# Reshaping a minibinder for guanylate kinase, trial by trial

The target is guanylate kinase from Teleostei, an enzyme that passes phosphate from ATP to GMP.

Target sequence: MRDHAEEKAMAGPRPVVMSGPSGAGKSTLLKKLLKEFEGVFGFSVSHTTRSPRPGEENGKDYHYVTREVMKAAIANGEFIENAEFSGNMYGTSKAAVQAVQAKNMICILDIDMQGVKNIKRTDLNPIYVSIQPPSMEILEKRLRDRKTESEESLQKRLHAAKVDMEISKEPGLFDVVIINDDLDVAYGKLKDAVLEEIQKVRDANKS

The binder is a 69-residue helical minibinder.

Starting design: MVKKLSKEQREELIEKLLEALDGDPFMQNLLYSVAMEDDPEKLEEFMENIREEFPEMYELYKRYVAENQ

Co-folded model of the target and the binder:
Amino acid sequence: MRDHAEEKAMAGPRPVVMSGPSGAGKSTLLKKLLKEFEGVFGFSVSHTTRSPRPGEENGKDYHYVTREVMKAAIANGEFIENAEFSGNMYGTSKAAVQAVQAKNMICILDIDMQGVKNIKRTDLNPIYVSIQPPSMEILEKRLRDRKTESEESLQKRLHAAKVDMEISKEPGLFDVVIINDDLDVAYGKLKDAVLEEIQKVRDANKS
Amino acid sequence: MVKKLSKEQREELIEKLLEALDGDPFMQNLLYSVAMEDDPEKLEEFMENIREEFPEMYELYKRYVAENQ
Repeated sequence: MRDHAEEKAMAGPRPVVMSGPSGAGKSTLLKKLLKEFEGVFGFSVSHTTRSPRPGEENGKDYHYVTREVMKAAIANGEFIENAEFSGNMYGTSKAAVQAVQAKNMICILDIDMQGVKNIKRTDLNPIYVSIQPPSMEILEKRLRDRKTESEESLQKRLHAAKVDMEISKEPGLFDVVIINDDLDVAYGKLKDAVLEEIQKVRDANKS
Repeated sequence: MVKKLSKEQREELIEKLLEALDGDPFMQNLLYSVAMEDDPEKLEEFMENIREEFPEMYELYKRYVAENQ
């Protein structure tokens, strides 16, 4: 009895991985979720090789590390994803996700397909959610209605989205694939996918 | 400058920025973290940090702020 309770408390809530192509409505759904369940969700503190600016605090804004330290940590498998912008490296470490879990919060991870595959190799045991448009035709209409892109840019986005949609159908890759046609229906499905974890967090916070 | 935006205007700006970051989920994840704080100064710092990498987004941000003051 006691040992089972200690194991659950040490594990913390399962993170939620959100993936999906441009124009699928992922950000709108996530925003609704975060607003409905305040205090339940959190985001990991990223690492950066950028120098801290005035007012920034290590461990709060970023974990500030050298490029050498970060490269070594990547080689040791300590990061689930990383990227480089303007000569600086950025990354999400497994430990940073676990730090959110330790606060009894559900860590949200908005990541691409490579990140999904990387997390599969860890013992984090997240809930994997894919958000997809109903069809490429509807996606094209949504992207064109934004009126912000050249035709060339739009075709590149549509190609990438088609590839993403095909990969999302791979057996075992996602726990749930949500087709975002009607926003309220899609939101209901997202909420259902994570509701058990939400309830675990809420029950623990009442103590 | 950013302080002049209403909460609703800041939310609209965040949505536009997330759309511009479509296809870069790592940066979207960082913007979500900033957005949850709902702190205009933190949003401004975020935009200054990505100005060189995402100049079109930075211009969108500046235009939105200028047009809504």

Structures and outcomes here all come from a prediction model, and real binding may differ.

In the starting design, helix 1 places Glu11 and Glu15 by the target's Lys31 and Lys35. The loop after it holds Asp22, which reaches the target's Ser22 and Arg146. Helix 2 covers the middle of the site: Phe26 lies on Phe85 and Tyr90, Leu30 on Tyr62, and Tyr32 and Met36 around Phe43. Helix 3 runs past Arg53, Glu56 and Ser86.

Each trial changes the template, meaning the best design so far. A trial that does better becomes the new template.

1. What do E15D, D24F and F26I do together? In the binder, Glu15 forms a salt bridge with the target's Lys31, Asp24 touches Phe85, and Phe26 covers Phe85, Tyr90 and Gly91. Prediction: the trio outperforms the starting design in silico and becomes the template. Asp15 keeps the salt bridge, Phe24 rests on Phe85, and Ile26 settles against Glu81, Asn82, Ala83 and Tyr90. An aromatic side chain probably suits Phe85 better than an acid does, though the trial can't separate the three changes.

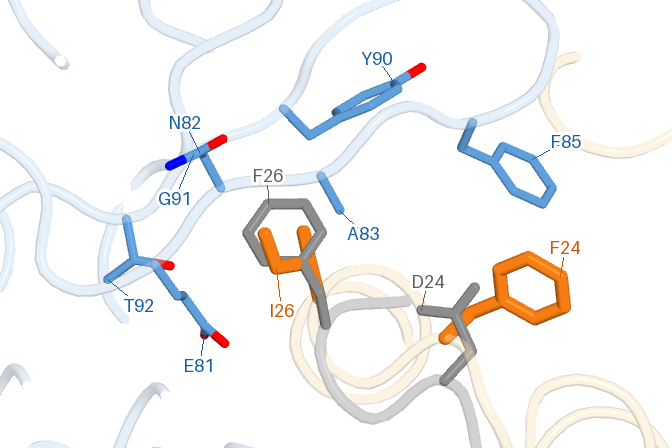
Close-up of F26I and D24F, with the old side chains in gray, the new ones in orange and target residues, including Phe85 and Tyr90, in blue. Dashes in these pictures mark polar contacts in a single prediction; some don't hold up in repeat predictions, and the text doesn't count them.

2. Can helix 2 take N29E and Y32M while helix 3 takes E53L? Asn29 hydrogen-bonds to the backbone of the target's Asp110, Tyr32 packs around Ser27, Leu30 and Phe43 and bonds to Asp110, and Glu53 lies on Phe85 and Ser86. Prediction: this version underperforms the template in silico, so the template stays. The new pose is too uncertain to read contacts from. One plausible cost is Glu29, which puts a negative charge where the target already has Asp110.

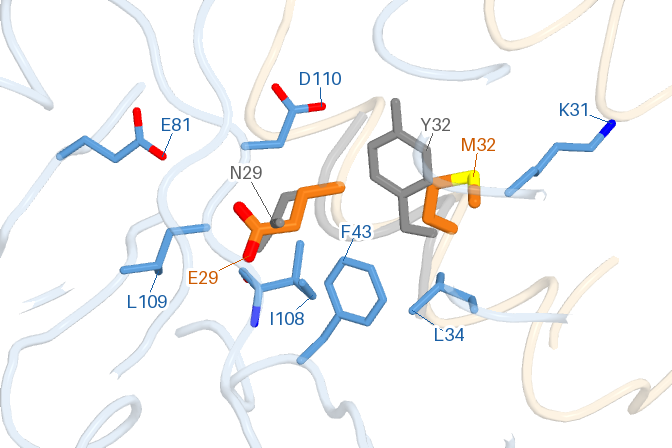
Close-up of N29E and Y32M near the target's Phe43 and Asp110.

3. How does the template respond to D22E, F24Y and N29R? Asp22 bonds to the target's Ser22 and bridges to Arg146, Phe24 sits on Phe85, and Asn29 holds the backbone of Asp110. Prediction: the design underperforms by a wide margin in silico, and none of the changes is kept. No reliable pose comes with it, so the cause stays open.

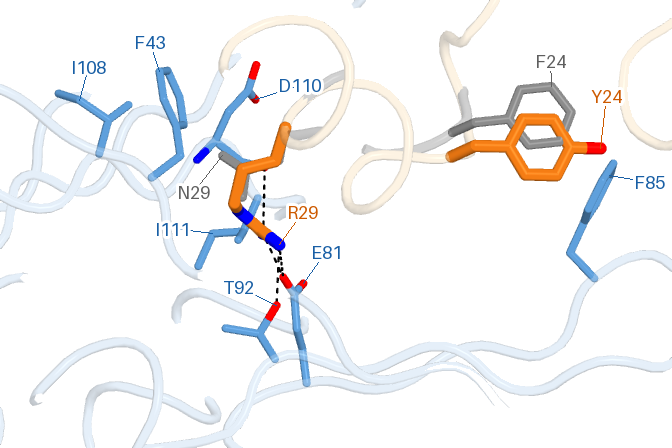
Close-up of N29R and F24Y near the target's Phe85 and Asp110.

4. What if the charge at position 19 is reversed, with E19R? On helix 1, Glu19 packs against the target's Arg146 and forms a salt bridge with it. Prediction: E19R underperforms in silico, and Glu19 stays. Arg19 now sits close to Arg146, and two positive charges would be expected to repel.

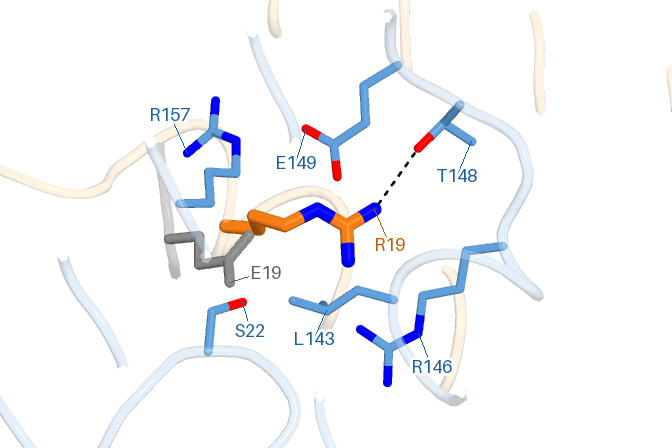
Close-up of E19R, with the old binder laid onto the new pose, near the target's Arg146 and Arg157.

5. Do D22S, P25Y and M36Y improve the fit? Asp22 serves the target's Ser22 and Arg146, Pro25 rests on Ile111 and Asp112, and Met36 packs on Leu34 and Phe43. Prediction: the combination falls short of the template in silico and is dropped. Tyr25 gains contact with Glu81 and Asp110, and Tyr36 adds a bond to the backbone of Gly39. Ser22 of the binder, however, has only slight contact with the target and no charge to offer Arg146, which may outweigh those gains.

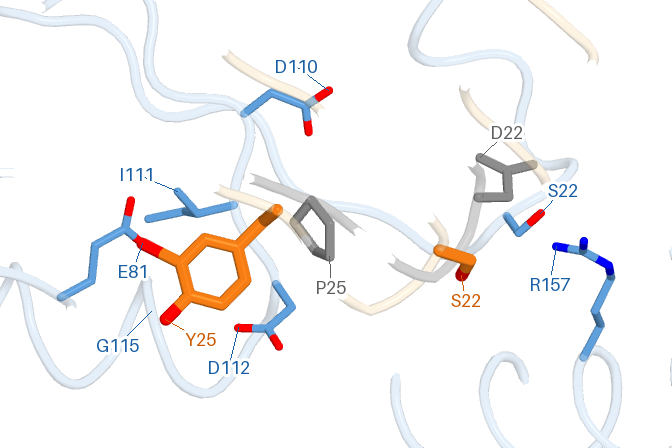
Close-up of P25Y and D22S near the target's Ser22, Asp110 and Ile111.

6. What follows from D15E, D22Q and F54L? Asp15 bridges to the target's Lys31, Asp22 to Arg146, and Phe54, beyond helix 3, lies on Phe85. Prediction: the trio underperforms in silico, leaving the template as it was. Glu15 keeps its salt bridge, but Gln22 only packs on Ser22, and Leu54 has no lasting contact. Losing the charge opposite Arg146 is one likely contributor, and losing the aromatic ring on Phe85 is another.

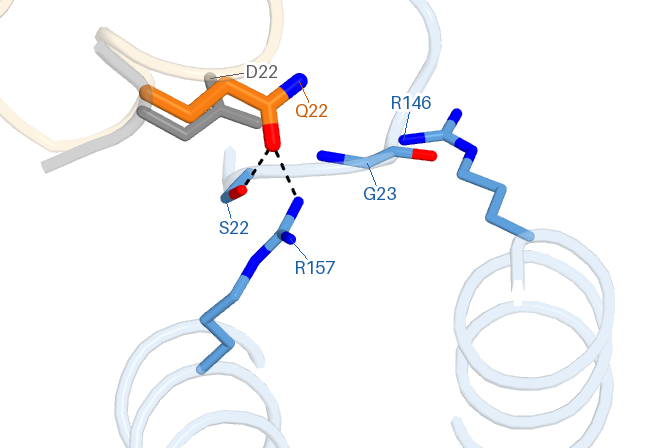
Close-up of D22Q near the target's Ser22 and Arg146.

7. Can helix 3 accept a proline, N49P? Asn49 hydrogen-bonds to the target's Arg50 and Tyr90. Prediction: N49P underperforms in silico, and Asn49 remains. The binder's backbone at this position now bonds to Ser86, but proline has no polar side chain to replace the two lost bonds, which probably counts against it.

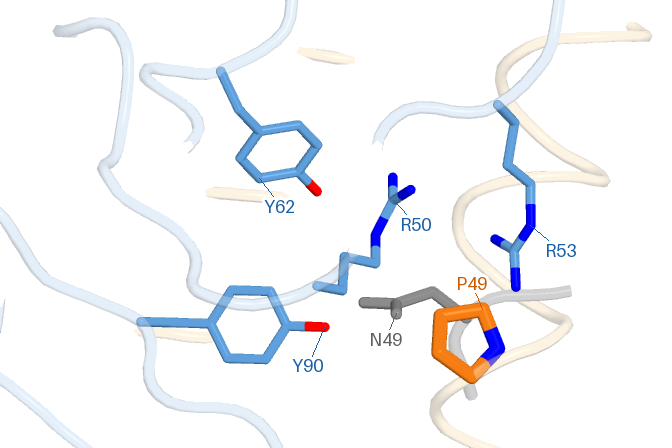
Close-up of N49P near the target's Arg50 and Tyr90.

8. Would an acid do more at that same position, with N49E? The starting point is again Asn49, bonded to the target's Arg50 and Tyr90. Prediction: this change also trails the template in silico and is not kept. Glu49 makes salt bridges with Arg50 and Arg53 and still reaches Tyr90, so its own contacts don't explain the result. Elsewhere, Phe24 loses Phe85 and Tyr32 loses Asp110, which may be part of the cost.

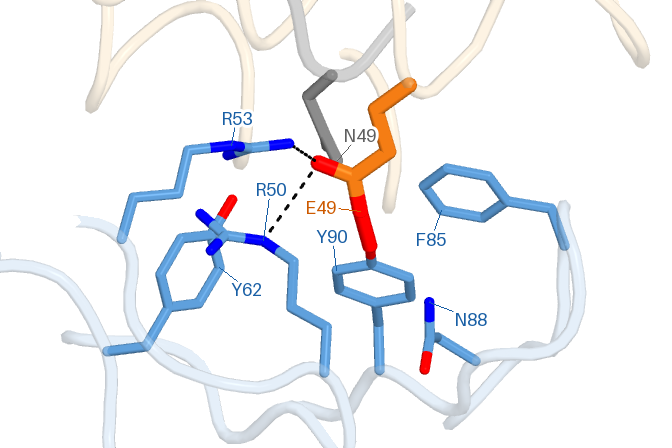
Close-up of N49E near the target's Arg50, Arg53 and Tyr90.

9. Is a small polar residue enough at position 53, with E53S? Glu53 packs on the target's Phe85 and Ser86. Prediction: E53S underperforms in silico, so Glu53 stays. Ser53 hydrogen-bonds to Ser86 but no longer covers Phe85. The shorter side chain probably gives up useful contact.

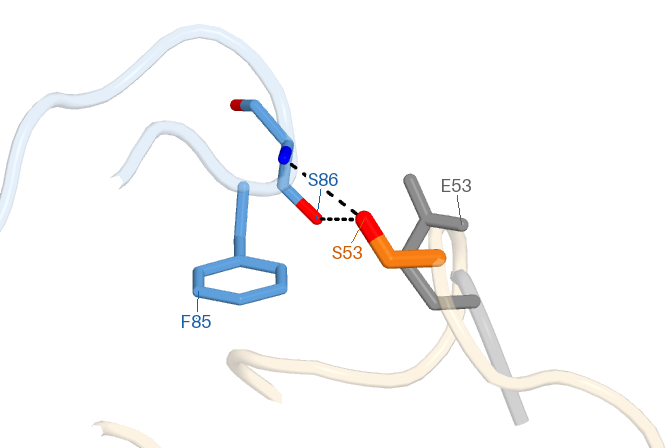
Close-up of E53S near the target's Phe85 and Ser86.

10. What happens when L21K, L30Q and E53S are combined? Leu21 has no steady contact with the target, Leu30 packs on Tyr62 and Tyr90, and Glu53 on Phe85 and Ser86. Prediction: the design underperforms heavily in silico, and the template holds. E53S was already unfavorable alone, but the drop here is larger. Without a trustworthy pose, the extra loss can't be assigned to either leucine change.

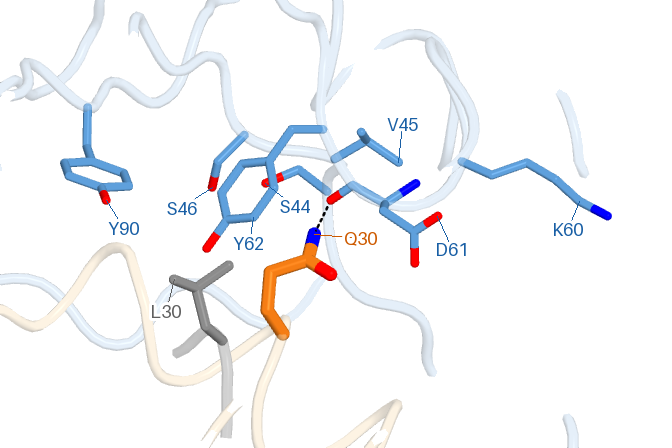
Close-up of L30Q near the target's Asp61, Tyr62 and Tyr90.

11. How do E19K, N29L and I50L fare together? Glu19 bridges to the target's Arg146, Asn29 bonds to the backbone of Asp110, and Ile50 packs on Phe85. Prediction: they underperform in silico and are set aside. Lys19 touches Arg146 only through a backbone bond, Leu29 moves onto Phe43, and Leu50 has no stable contact. Swapping an acid for a base beside Arg146 is a likely part of the problem.

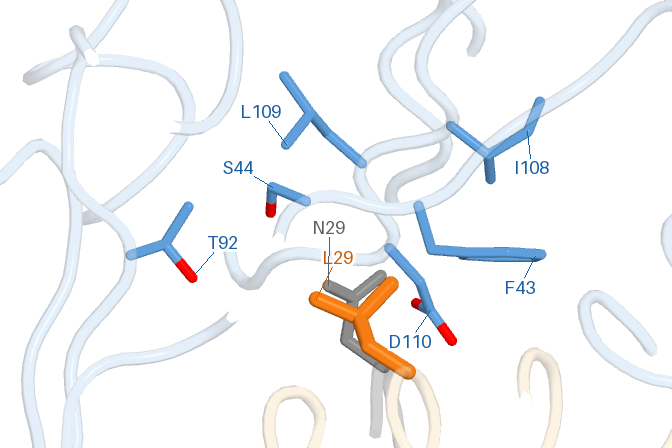
Close-up of N29L near the target's Phe43 and Asp110.

12. Does the start of helix 2 need its proline, or will P25Q serve? Pro25 packs on the target's Ile111 and Asp112. Prediction: P25Q performs on a par with the template in silico, so Pro25 is retained. Gln25 covers the same two residues plus Asp110, while Phe24 loses its contact with Phe85. The similar footprint may be why so little changes.

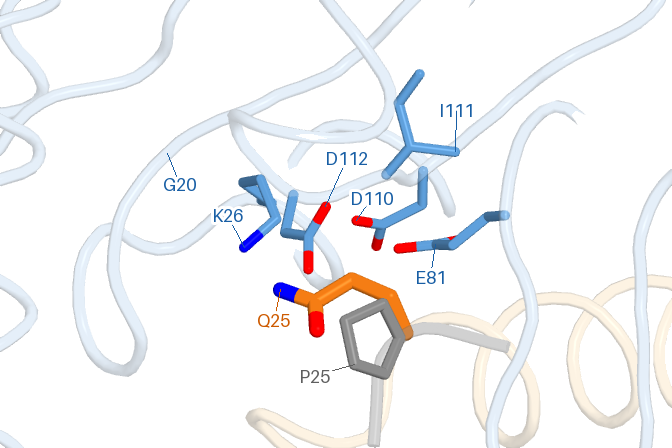
Close-up of P25Q near the target's Asp110, Ile111 and Asp112.

13. What does a long, charged side chain do in the middle of helix 2, with L30R? Leu30 packs on the target's Tyr62 and Tyr90. Prediction: L30R outperforms the template in silico and is carried forward. Arg30 stays on Tyr62 and forms a salt bridge with Asp61, an opposite charge that leucine could not use. Asn29 lets go of Asp110's backbone and packs on Phe43 instead.

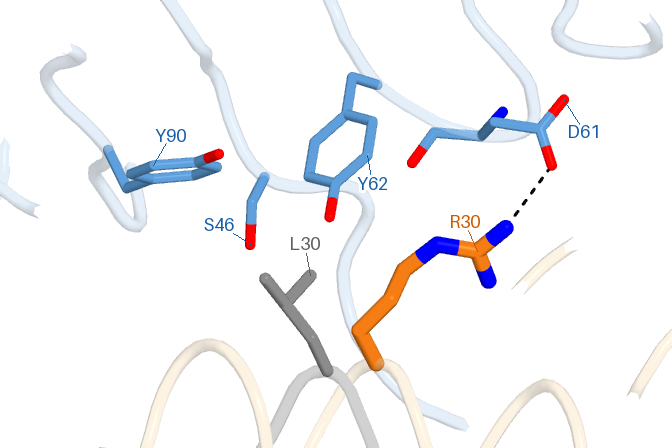
Close-up of L30R near the target's Asp61, Tyr62 and Tyr90.

14. Can Q28Y, N29R and E53Q add to the new template? Gln28 hardly meets the target's Asp110, Asn29 packs on Phe43, and Glu53 bridges to Arg50 and Arg53 and bonds to Tyr90. Prediction: the trio underperforms in silico and is not adopted. Tyr28 reaches Ser27 and Leu30, and Arg29 bridges to Glu81 and Asp110. But the whole pose shifts, Tyr32 loses Ser27 and Leu30, and the uncharged Gln53 has no salt bridge to offer the arginines. These losses may outweigh the new contacts.

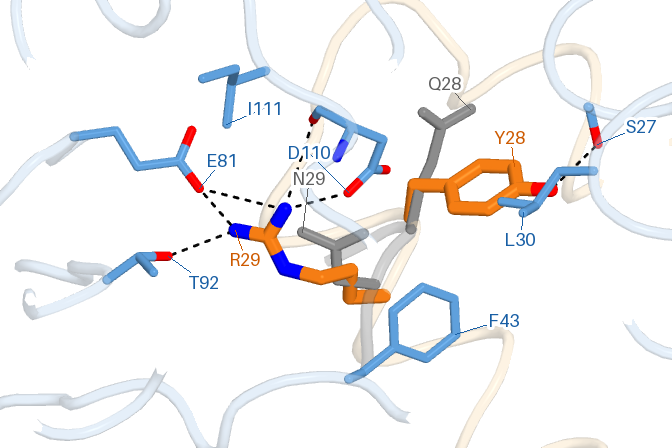
Close-up of N29R and Q28Y near the target's Ser27, Glu81 and Asp110.

15. Will the interface tolerate L18R, I26E and N29H? Leu18 packs on the target's Ser27, Ile26 on Glu81, Asn82, Tyr90 and Gly91, and Asn29 on Phe43. Prediction: this version underperforms by a large margin in silico, and all three changes are discarded. No dependable pose remains. Charges in place of two greasy side chains are a plausible cause, and Glu26 would also sit near the acidic Glu81.

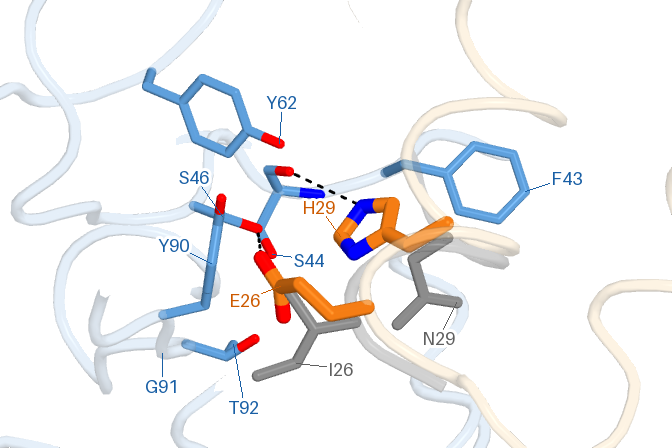
Close-up of I26E and N29H near the target's Phe43, Tyr90 and Gly91.

16. What does M36Q do near the end of helix 2? Met36 packs on the target's Leu34 and Phe43. Prediction: M36Q outperforms the template in silico, and Gln36 joins it. The new side chain hydrogen-bonds to the backbone of Phe41 and stays on Phe43, though it leaves Leu34. A polar group that can pair with exposed backbone probably helps here.

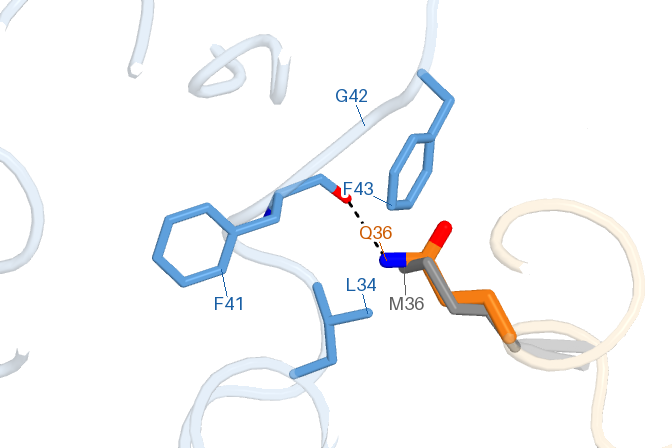
Close-up of M36Q near the target's Phe41 and Phe43.

17. Can position 15 do without its charge, with D15I? Asp15 packs on the target's Lys31 and forms a salt bridge with it. Prediction: D15I outperforms in silico and becomes part of the template. Ile15 packs on both Ser27 and Lys31, while Glu11 takes up the salt bridge to Lys31. The site likely gains greasy contact without leaving the lysine unpaired.

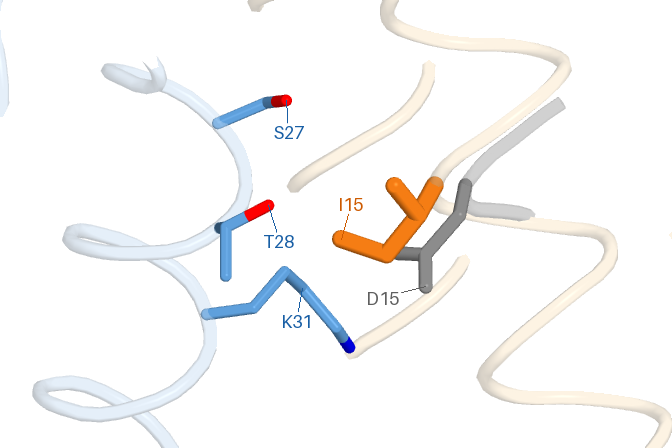
Close-up of D15I near the target's Ser27 and Lys31.

18. Is there room for a bigger side chain at position 20, with A20I? Ala20, on helix 1, only grazes the target's Arg157. Prediction: A20I underperforms in silico, and Ala20 stays. Ile20 finds no steady contact, Glu11 loses its salt bridge to Lys31, and Tyr32 leaves Ser27. Added bulk that meets nothing on the target is unlikely to pay for those losses.

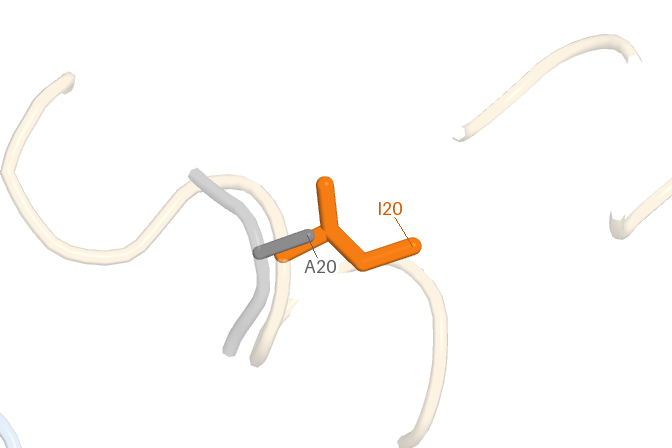
Close-up of A20I, where no target residue is close enough to be drawn.

The best design overall is the template from trial 17. It differs from the start by E15I, D24F, F26I, L30R and M36Q, and far outperforms it in silico.

Final design: MVKKLSKEQREELIIKLLEALDGFPIMQNRLYSVAQEDDPEKLEEFMENIREEFPEMYELYKRYVAENQ

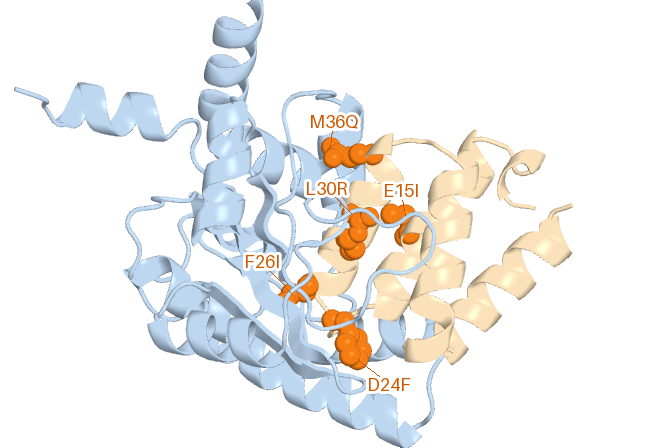
The whole final complex, with the target in pale blue, the binder in pale orange and the changed side chains as orange spheres.

What does this target want from a binder? The predictions favor a greasy center with well-placed charges around it. Near the target's Phe85 and Tyr90, Phe24 and Ile26 serve well, though they arrived together, and the later changes at each came in groups. Around Phe43, Tyr32 provides aromatic contact, and Gln36 adds a bond to the backbone of Phe41.

Charge should answer charge. Arg30 suits Asp61, and an acid at position 19 suits Arg146, where a lone switch to arginine is unfavorable. Asp22 also faces Arg146. Every replacement there did worse, but always alongside other changes. Lys31 is best met by Glu11 beside a greasy Ile15.

On helix 3, Asn49 and Glu53 are worth keeping: both single changes at 49 and the single change at 53 scored lower. The N49E result warns that extra salt bridges don't guarantee a better design. Position 25 is more forgiving, at least toward glutamine.

The predictions advise against positive charge beside Arg146, and against added bulk at position 20. Charges at positions 18 and 26 also look risky, though they were tried only together. Asn29 has no proven substitute, since each change there came with others.